The target is an ArsR/SmtB family transcription factor from Slackia.

Target sequence: MGCVHEEREQIAEYVHEESQDGFAHDLEAHAEEVAAIFKALSSHKRLLIVCSLLDGPRSVAHIAEYVPGISLPAVSQHLSALKAADVLSCEKRGQHVLYSLADVRVKRLIEQVRRDFCGEGER

Starting minibinder sequence: SLSKEQMRELIIRSAQRIIEKIDNMPDDDPTMSPEQQERARRLLRFIIRRAREGVNPAVEIFYLALLAFIIMLINLKPELSPEDQRLFAEFLRS

Predicted complex (target, then binder):
């Protein structure tokens, strides 16, 4: 039986699988962890928030500028949901809280699904 | 919350609807290249086959979550039946 550590490492391999059988096997081994990520990302506003963080950490105010038509309290609620799903982490830097992707494996997973189902201009 | 039968049926219907959307894309569609389309079809056909064979509940939840994400990425949600839109909304709240 694999440990939680091994399950998290295999999420990154999901987006780099060359074989359909190997791809599906890795997904099933990490199903619950990956499901929570995709459920959290199944909102246009939350996806835009995550996309704004692909190139580095940002404050709540900075994120809100990237996602038009949304209030700061609503951005904060989305950030809380994404943090609860382990998509994002935050740290205090001076007087500001900066949000970033929780680790490189989450970033790679998001980029791979976008690559497979979205245009190629941003890869 | 969705029953196991509802989840399995929603997985199959939704994956088939995504394949239909892909199959109706023009060859020069800026959203997906032919290579991307074929990779997506293979993934979606695999999901349909596995759902029909039966998978454990955690895998069913994962398939629905992945399909919900794909549906949002390709802007398919308005084209889903009102019932399927409601079932996905209920699933995402759970």
């Amino acid at each position: 039986m694999g440990c939680v550590h091994e399950e998290r490492e295999q999420i990154a391999e999901y987006v780099h699988e060359e074989s359909q059988d190997g791809f599906a096997h890795d997904l099933e081994a990490h199903a619950e962890e990956v499901a929570a990520i995709f459920k959290a990302l199944s909102s246009h506003k939350r996806l835009l928030i995550v996309c704004s963080l692909l190139d580095g950490p940002r404050s709540v105010a900075h994120i809100a500028e990237y996602v038009p038509g949304i209030s700061l309290p609503a951005v904060s609620q989305h950030l809380s949901a994404l943090k609860a799903a382990d998509v994002l982490s935050c740290e205090k830097r001076g007087q500001h809280v900066l949000y970033s992707l929780a680790d490189v494996r989450v970033k790679r997973l998001i980029e791979q699904v976008r690559r497979d189902f979205c245009g190629e201009g941003e890869r | 919350s969705l029953s196991k039968e509802q989840m399995r049926e929603l997985i199959i219907r939704s994956a088939q609807r995504i394949i239909e959307k892909i199959d109706n894309m023009p060859d020069d569609d800026p959203t997906m290249s032919p290579e991307q389309q074929e990779r997506a079809r293979r993934l979606l056909r695999f999901i349909i086959r596995r759902a029909r064979e039966g998978v454990n509940p955690a895998v069913e939840i994962f398939y629905l979550a992945l399909l919900a994400f794909i549906i949002m990425l390709i802007n398919l949600k308005p084209e889903l039946s009102p019932e399927d839109q409601r079932l996905f909304a209920e699933f995402l709240r759970s």

All structures and outcomes here are computed predictions, with no laboratory measurement behind them.

## Trial 1

What does F46Y+A65D do to the starting design?

The modelled interaction gets weaker. In the binder's second helix, Phe46 has no stable partner, whereas Tyr46 lies against target Ala24 and hydrogen bonds to Glu28. In the third helix, Asp65 keeps alanine's contacts with target Ala35 and Phe38 and reaches Lys39, but binder Phe91 loses that lysine. Burying a charge beside nonpolar residues may cost more than the tyrosine gains. The start remains the incumbent, the design on which the next changes are made.

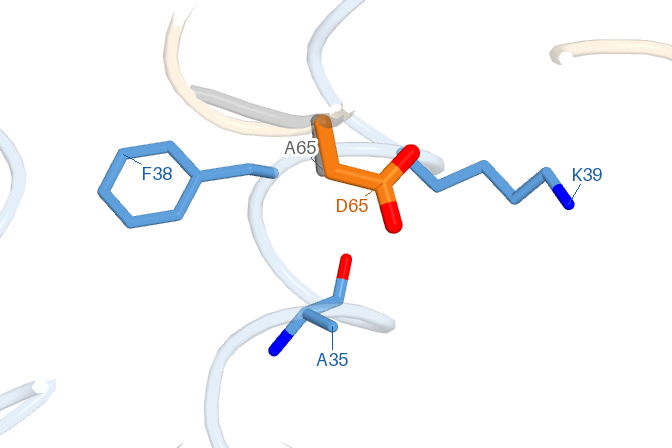
A65D beside target Ala35, Phe38 and Lys39, with the old side chain gray, the new one orange and target residues blue. The close-ups each come from a single predicted structure, whose polar contacts are dashed; the text counts only contacts that most of the models share.

## Trial 2

How does F46R+F69I fare?

It ranks far lower, and the binder cannot be placed reliably. In the incumbent, third-helix Phe69 nestles among target Phe38, Leu41, Leu47 and Val113. A shorter, branched isoleucine probably fills this hydrophobic patch poorly, although the new charge at binder position 46 could also contribute.

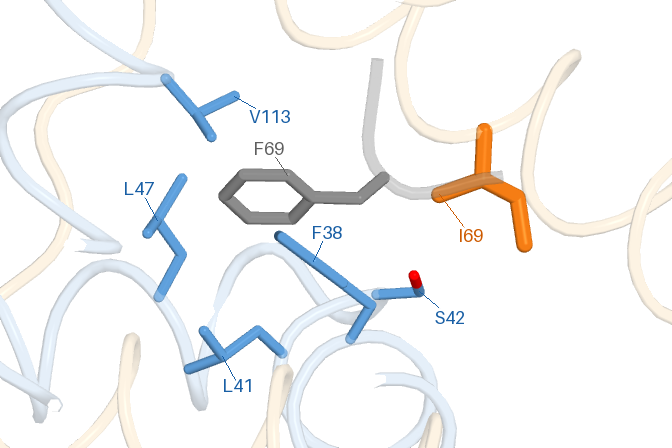
F69I laid onto the incumbent's pose, with target Phe38, Leu41, Leu47 and Val113.

## Trial 3

Where does S33R+R39Y+F91N rank?

Far lower than the incumbent, with no dependable model of the complex. The binder's loop residue Ser33 has no lasting contact to lose, but second-helix Arg39 pairs with target Asp116, and fourth-helix Phe91 rests on target Lys39. Tyrosine cannot form that salt bridge and asparagine offers little nonpolar surface, so either loss may matter.

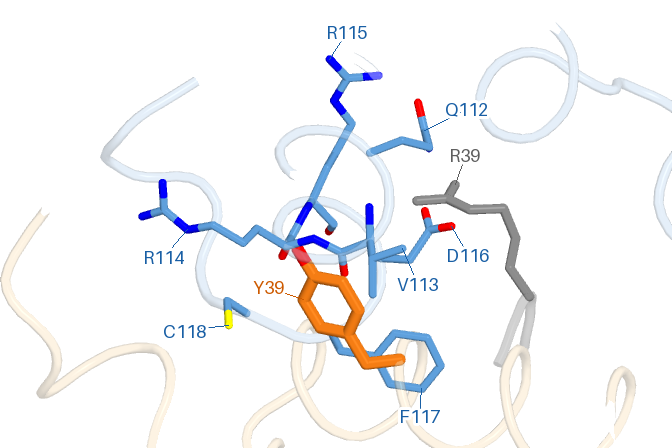
R39Y superimposed on the incumbent's pose, near target Arg115, Asp116 and Phe117.

## Trial 4

What happens with R39K+I70V+F91Y?

The result is a much poorer predicted binder, of uncertain placement. Each change is chemically mild, yet each alters a contact: binder Arg39 with target Asp116, third-helix Ile70 with target Phe117, and binder Phe91 with target Lys39. Small mismatches in reach and shape may add up, or one may dominate.

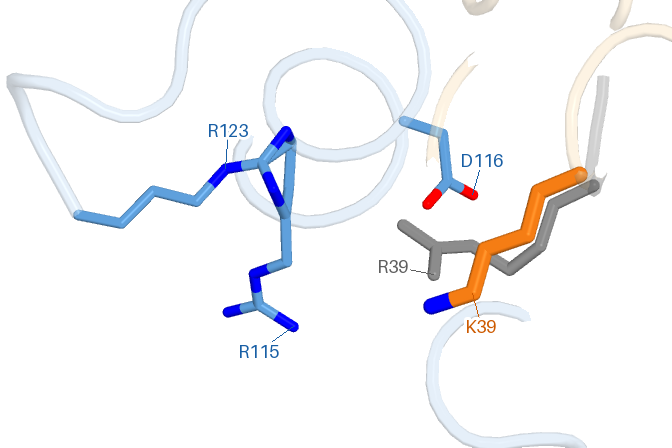
R39K laid onto the incumbent's pose, with target Arg115, Asp116 and Arg123.

## Trial 5

How does the design respond to R42K+F69L+F91W?

Its modelled interaction gets far weaker, and no trustworthy arrangement emerges. Second-helix Arg42 has no regular target partner, so suspicion falls on the binder's two phenylalanines. Leu69 lacks the broad ring that meets target Phe38 and its neighbours, while Trp91 may be too bulky beside target Lys39.

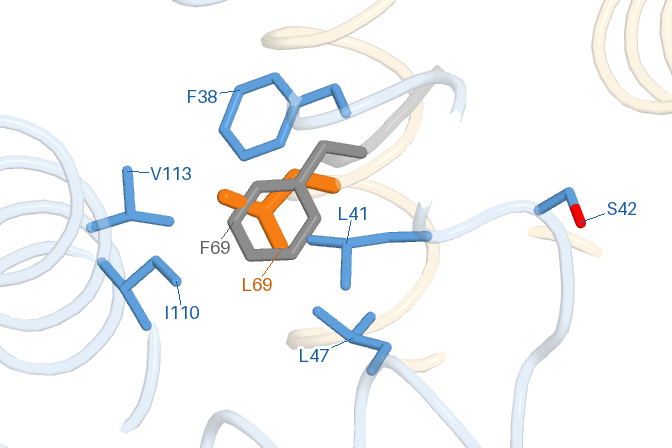
F69L among target Phe38, Leu41, Leu47, Ile110 and Val113.

## Trial 6

What comes of R42E+I61E?

The design ranks higher and becomes the incumbent. Third-helix Ile61 only grazes target Ala35, whereas Glu61 packs against it and forms a salt bridge with target Lys39. The binder shifts, bringing its Thr31 and Leu73 onto target Phe117 while its Thr31 and Gln36 lose hydrogen bonds to the target backbone. The new charge pair is a plausible cause, but binder Glu42, though without a steady contact, may help indirectly.

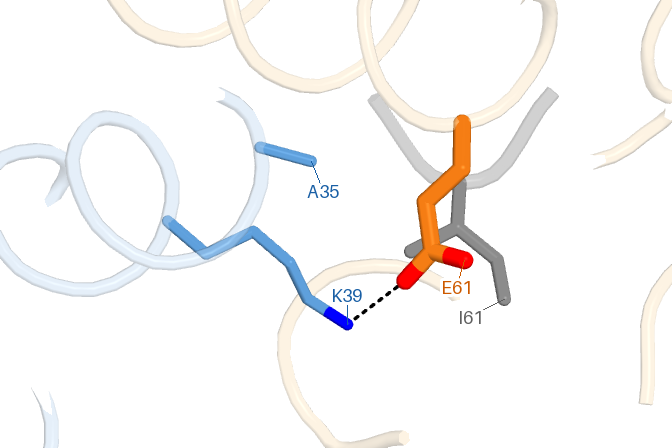
I61E next to target Ala35 and Lys39.

## Trial 7

How does R39D+M72Y compare with the new incumbent?

It is a far poorer predicted binder. Binder Arg39 is by now unpaired, but aspartate there puts a negative charge near target Asp116, which probably repels it. Third-helix Met72 spans target Ser42, Ser43, His44 and Leu47; the stiffer tyrosine hydrogen bonds to His44 but leaves both serines. The binder also moves, and its Phe62 comes off target Phe38.

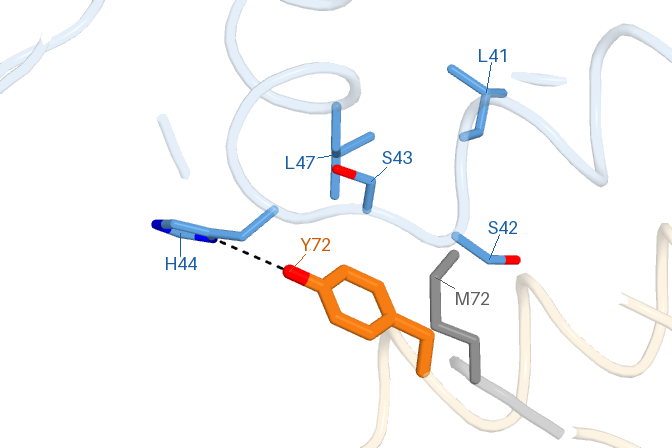
M72Y with target Ser42, Ser43, His44 and Leu47.

## Trial 8

What is the effect of R39L+I74T?

The modelled interaction weakens. Binder position 39 has no stable partner before or after. In the third helix, Thr74 settles against target Phe117, which isoleucine only brushes, while the pose shifts and binder Leu92 leaves target Ser42. A polar threonine may suit the aromatic ring less well, but the contacts give no clear explanation.

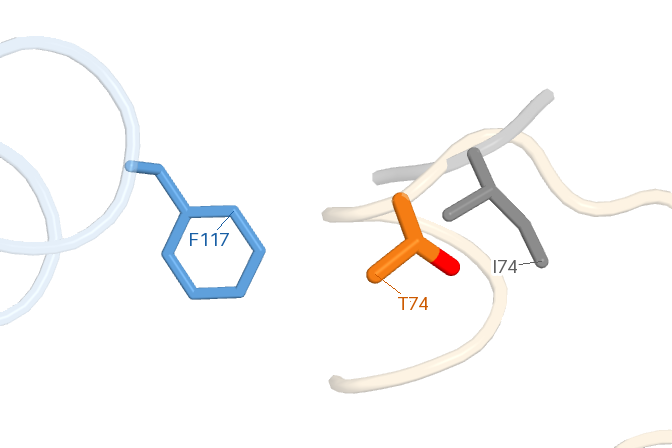
I74T beside target Phe117.

## Trial 9

Does T31R+L92Q move the design up or down?

Down: it ranks lower. In the binder's loop, Arg31 touches target Phe117 as threonine does. Fourth-helix Leu92 covers target Lys39 and Ser42, and glutamine trades that packing for a hydrogen bond to the serine's backbone. As the binder shifts, its Phe69 loses target Val113. The lost packing may outweigh new contacts made by binder Val59 and Phe62.

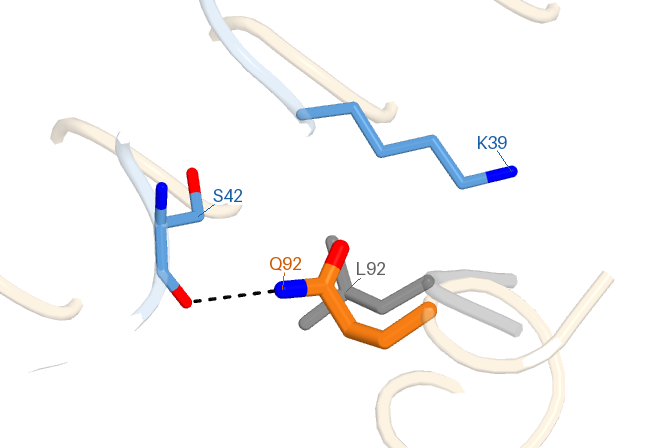
L92Q with target Lys39 and Ser42.

## Trial 10

What follows from L66I+M72F?

A much weaker modelled interaction. Both changes lie in the binder's third helix. Ile66 still meets target Phe38, and Phe72 keeps target Ser43, His44 and Leu47. However, the pose moves, and target Ser42 loses both its packing with binder position 72 and its hydrogen bond to the backbone of binder Phe69. Tyrosine at 72 comes with the same losses, suggesting that a ring fits badly here, though neither change is tested alone.

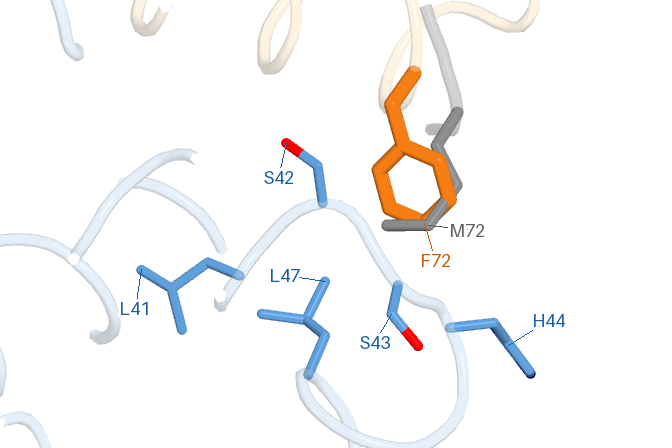
M72F alongside target Ser42, Ser43, His44 and Leu47.

## Trial 11

How does E61Y+F69N turn out?

It ranks far lower, with no convincing placement on the target. Binder Tyr61 gives up the charge that pairs with target Lys39, and binder Asn69 offers a small polar group to target Phe38, Leu41 and Val113. Both plausibly hurt, and the result echoes the earlier replacements of Phe69.

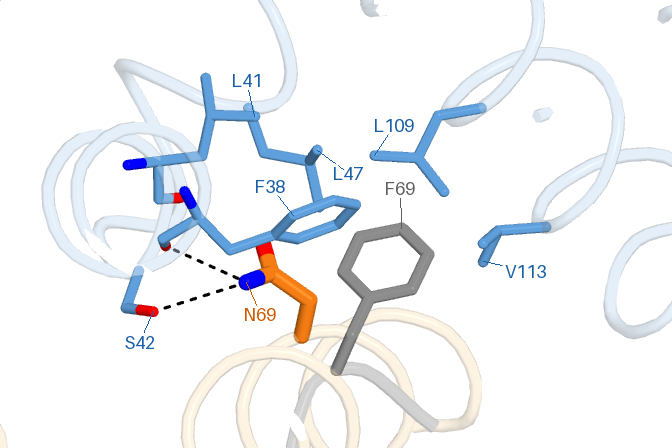
F69N amid target Phe38, Leu41, Leu47 and Val113.

## Trial 12

What does F62L+A68F+L73R bring?

A better predicted binder, so all three third-helix changes carry forward. Binder Leu62 keeps target Val34, leaves Phe38 and adds Leu27, Glu28 and Ala31. Binder Phe68 rests on target Ser42, which alanine scarcely reaches. Binder Arg73 swaps packing on target Val113 and Phe117 for Leu47 and Cys118, a hydrogen bond to the Phe117 backbone and a salt bridge with Glu122.

The binder repositions, restoring its Arg39 salt bridge to target Asp116 and breaking its Glu61 bridge to target Lys39. Broader coverage of the target may explain the gain, but no single change can take the credit.

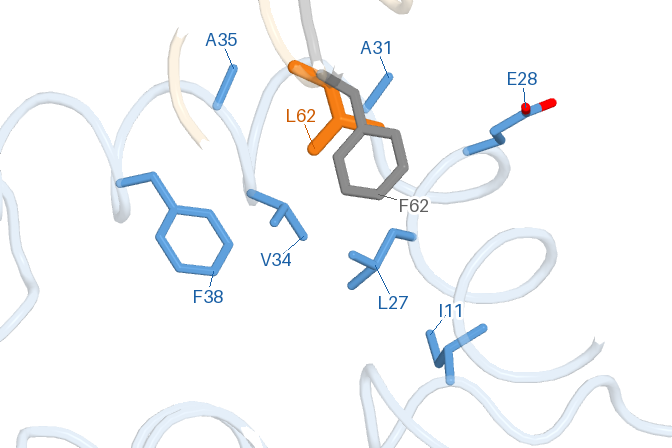
F62L with target Leu27, Glu28, Ala31, Val34 and Phe38.

## Trial 13

Where does A58V+A65Y land?

It ranks far below the incumbent. Binder Val58 packs against target Ala31 and Glu32, which alanine only skims. Binder Tyr65 keeps target Ala35 and Phe38 and extends to Lys39. Meanwhile, binder Leu62 loses target Glu28 and binder Phe91 loses target Lys39. That last loss also accompanies Asp65, so position 65 may have room only for a small side chain.

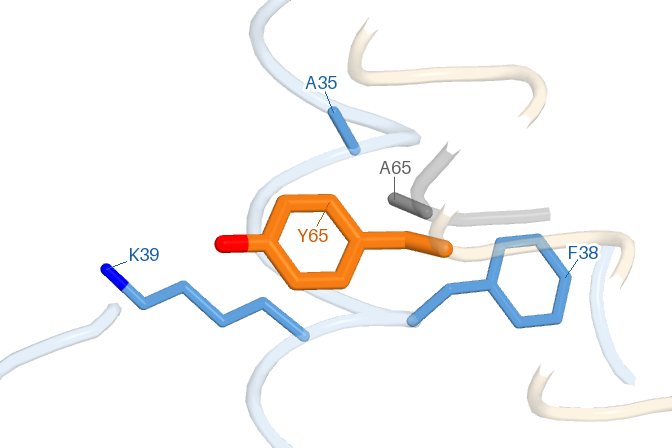
A65Y against target Ala35, Phe38 and Lys39.

## Trial 14

What about V59L+M72S?

The modelled interaction becomes much weaker. Binder position 59 touches target Glu28 with either side chain. Binder Met72 now makes only glancing contact with target Ser42 and His44, and serine retains just the first. Losing methionine's nonpolar bulk may matter, but these small contact differences do not account for so large a drop.

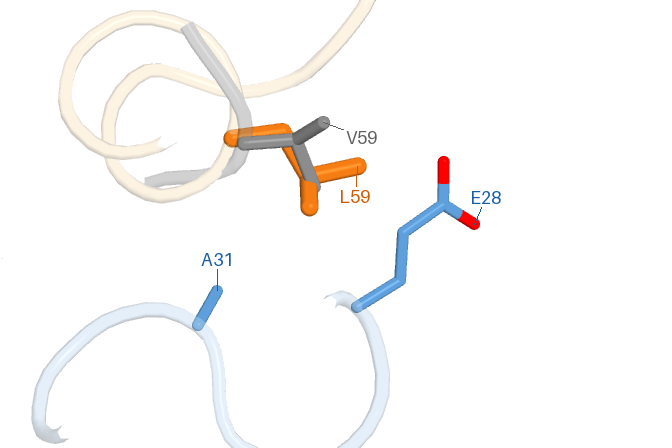
V59L near target Glu28 and Ala31.

## Trial 15

Is F46V+A58Y a better or poorer predicted binder?

A poorer one. Binder Phe46 now lies on target Ala24, whereas valine meets Asp21 instead, and binder Tyr58 packs against target Glu32. Other contacts appear, including a salt bridge from binder Arg49 to target Asp21. Exchanging a nonpolar partner for an acidic one may be unfavorable, though the contacts leave the cause open.

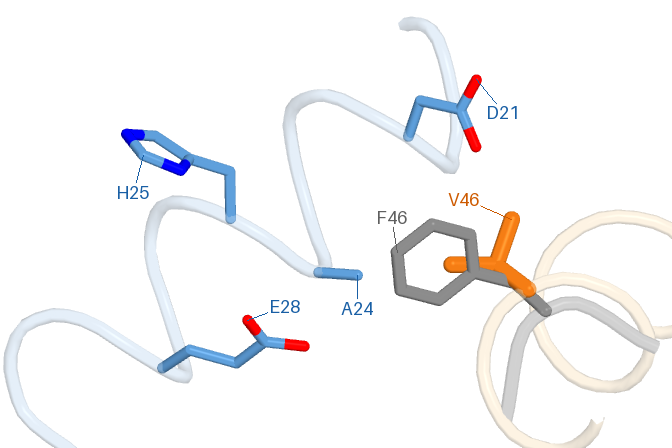
F46V with target Asp21, Ala24, His25 and Glu28.

## Trial 16

How does F46Q+E61W affect the ranking?

The design ranks far lower, and its position on the target is unresolved. Binder Gln46 removes the ring that touches target Ala24. Binder Glu61 is only lightly in touch with target Ala35 and Lys39, but a large tryptophan might crowd them. Without a reliable structure, both ideas are tentative.

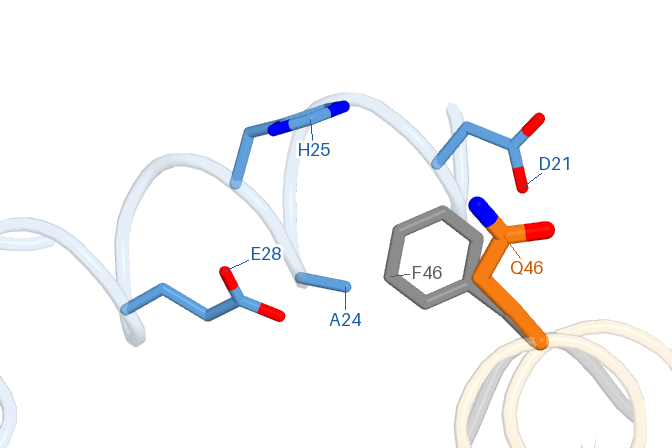
F46Q overlaid on the incumbent's pose, with target Asp21, Ala24, His25 and Glu28.

## Trial 17

What results from Q36H+F91I?

A far poorer predicted binder. Second-helix Gln36 hydrogen bonds to the backbone of target Arg115 and Cys118, and histidine keeps only the Arg115 bond. Binder Ile91 hardly reaches target Lys39, where phenylalanine packs, and binder Ala65 loses target Ala35. Binder Glu61 regains its salt bridge to that lysine, apparently without making up for these losses.

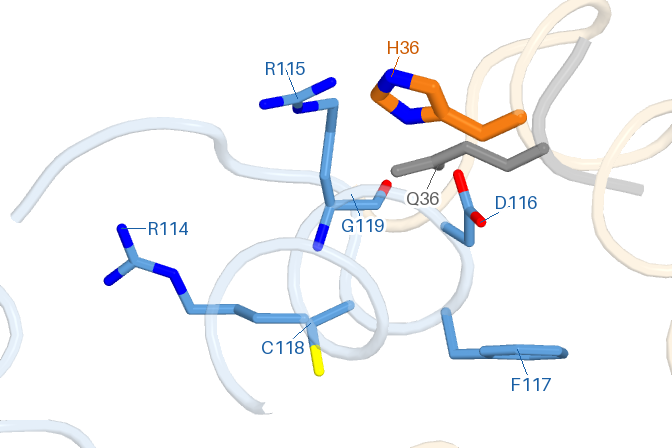
Q36H beside target Arg115, Asp116, Phe117 and Cys118.

## Trial 18

What does L43Y+R73L do?

The modelled interaction gets stronger, and both changes are kept. At second-helix position 43, leucine touches target Phe23 and tyrosine touches Ala24. Binder Leu73 gives up arginine's hydrogen bond and salt bridge, keeps target Leu47 and Cys118, and adds Val113 and Arg114. Binder Leu44 gains target Phe117 and binder Met72 packs against target Ser43 and His44, while binder Arg39 loses its salt bridge. Closer packing seems to outweigh the lost polar contacts, though the two changes cannot be separated.

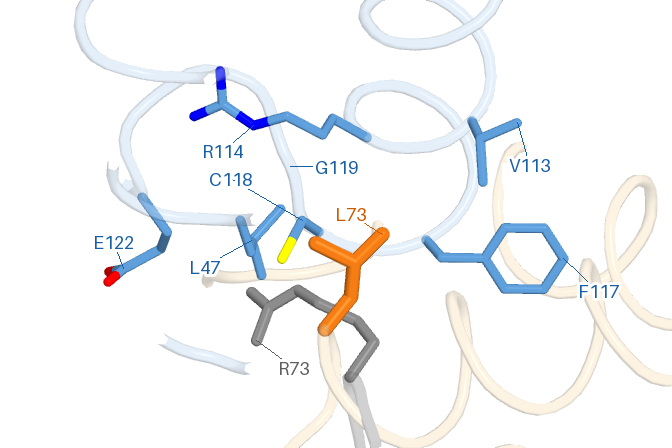
R73L with target Leu47, Val113, Arg114, Cys118 and Glu122.

## Which design ranks highest overall?

The design from trial 18, a far better predicted binder than the start. It carries R42E+L43Y+I61E+F62L+A68F, with position 73 back at leucine.

Final sequence: SLSKEQMRELIIRSAQRIIEKIDNMPDDDPTMSPEQQERAREYLRFIIRRAREGVNPAVEELYLALLFFIIMLINLKPELSPEDQRLFAEFLRS

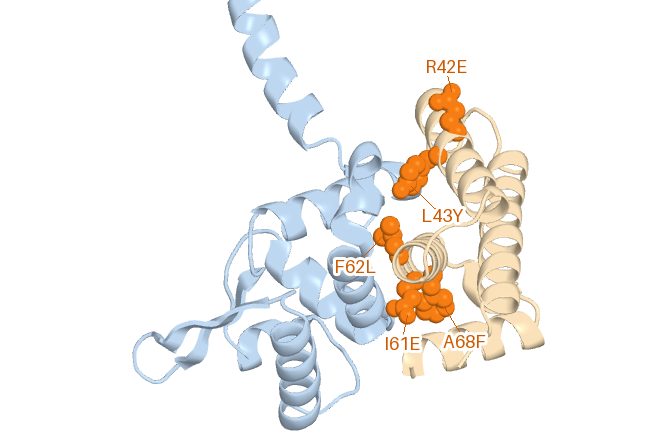
The whole final complex, with the target pale blue, the binder pale orange and side chains that differ from the start as orange spheres.

## What does this target want from a binder?

The predictions favor a largely hydrophobic third helix, although every trial combines changes, so preferences at single positions are inferences. At its center, binder Phe69 covers target Phe38, Leu41, Leu47 and Val113. Around it, the favored binder has leucines at 62, 66 and 73, a small Ala65 against target Ala35 and Phe38, and Phe68 and a flexible Met72 beside target Ser42.

Target Phe117 is surrounded by nonpolar binder residues, including Met32, Ala40, Leu44, Ile70 and Ile74. Toward the edges, the predictions favor binder Gln36 bonding to the backbone of target Arg115, and binder Phe91 and Leu92 lying along target Lys39. Binder Tyr43 meets target Ala24, while binder Arg50 and Tyr63 provide polar partners for target Glu28.

On the binder, the predictions argue against replacing Phe69 or Phe91, enlarging Ala65, putting a ring or serine at 72, making 74 or 92 polar, or placing an acid near target Asp116. Salt bridges come and go among the higher-ranking designs, so the predictions favor preserving well-fitted nonpolar packing over any one charge pair.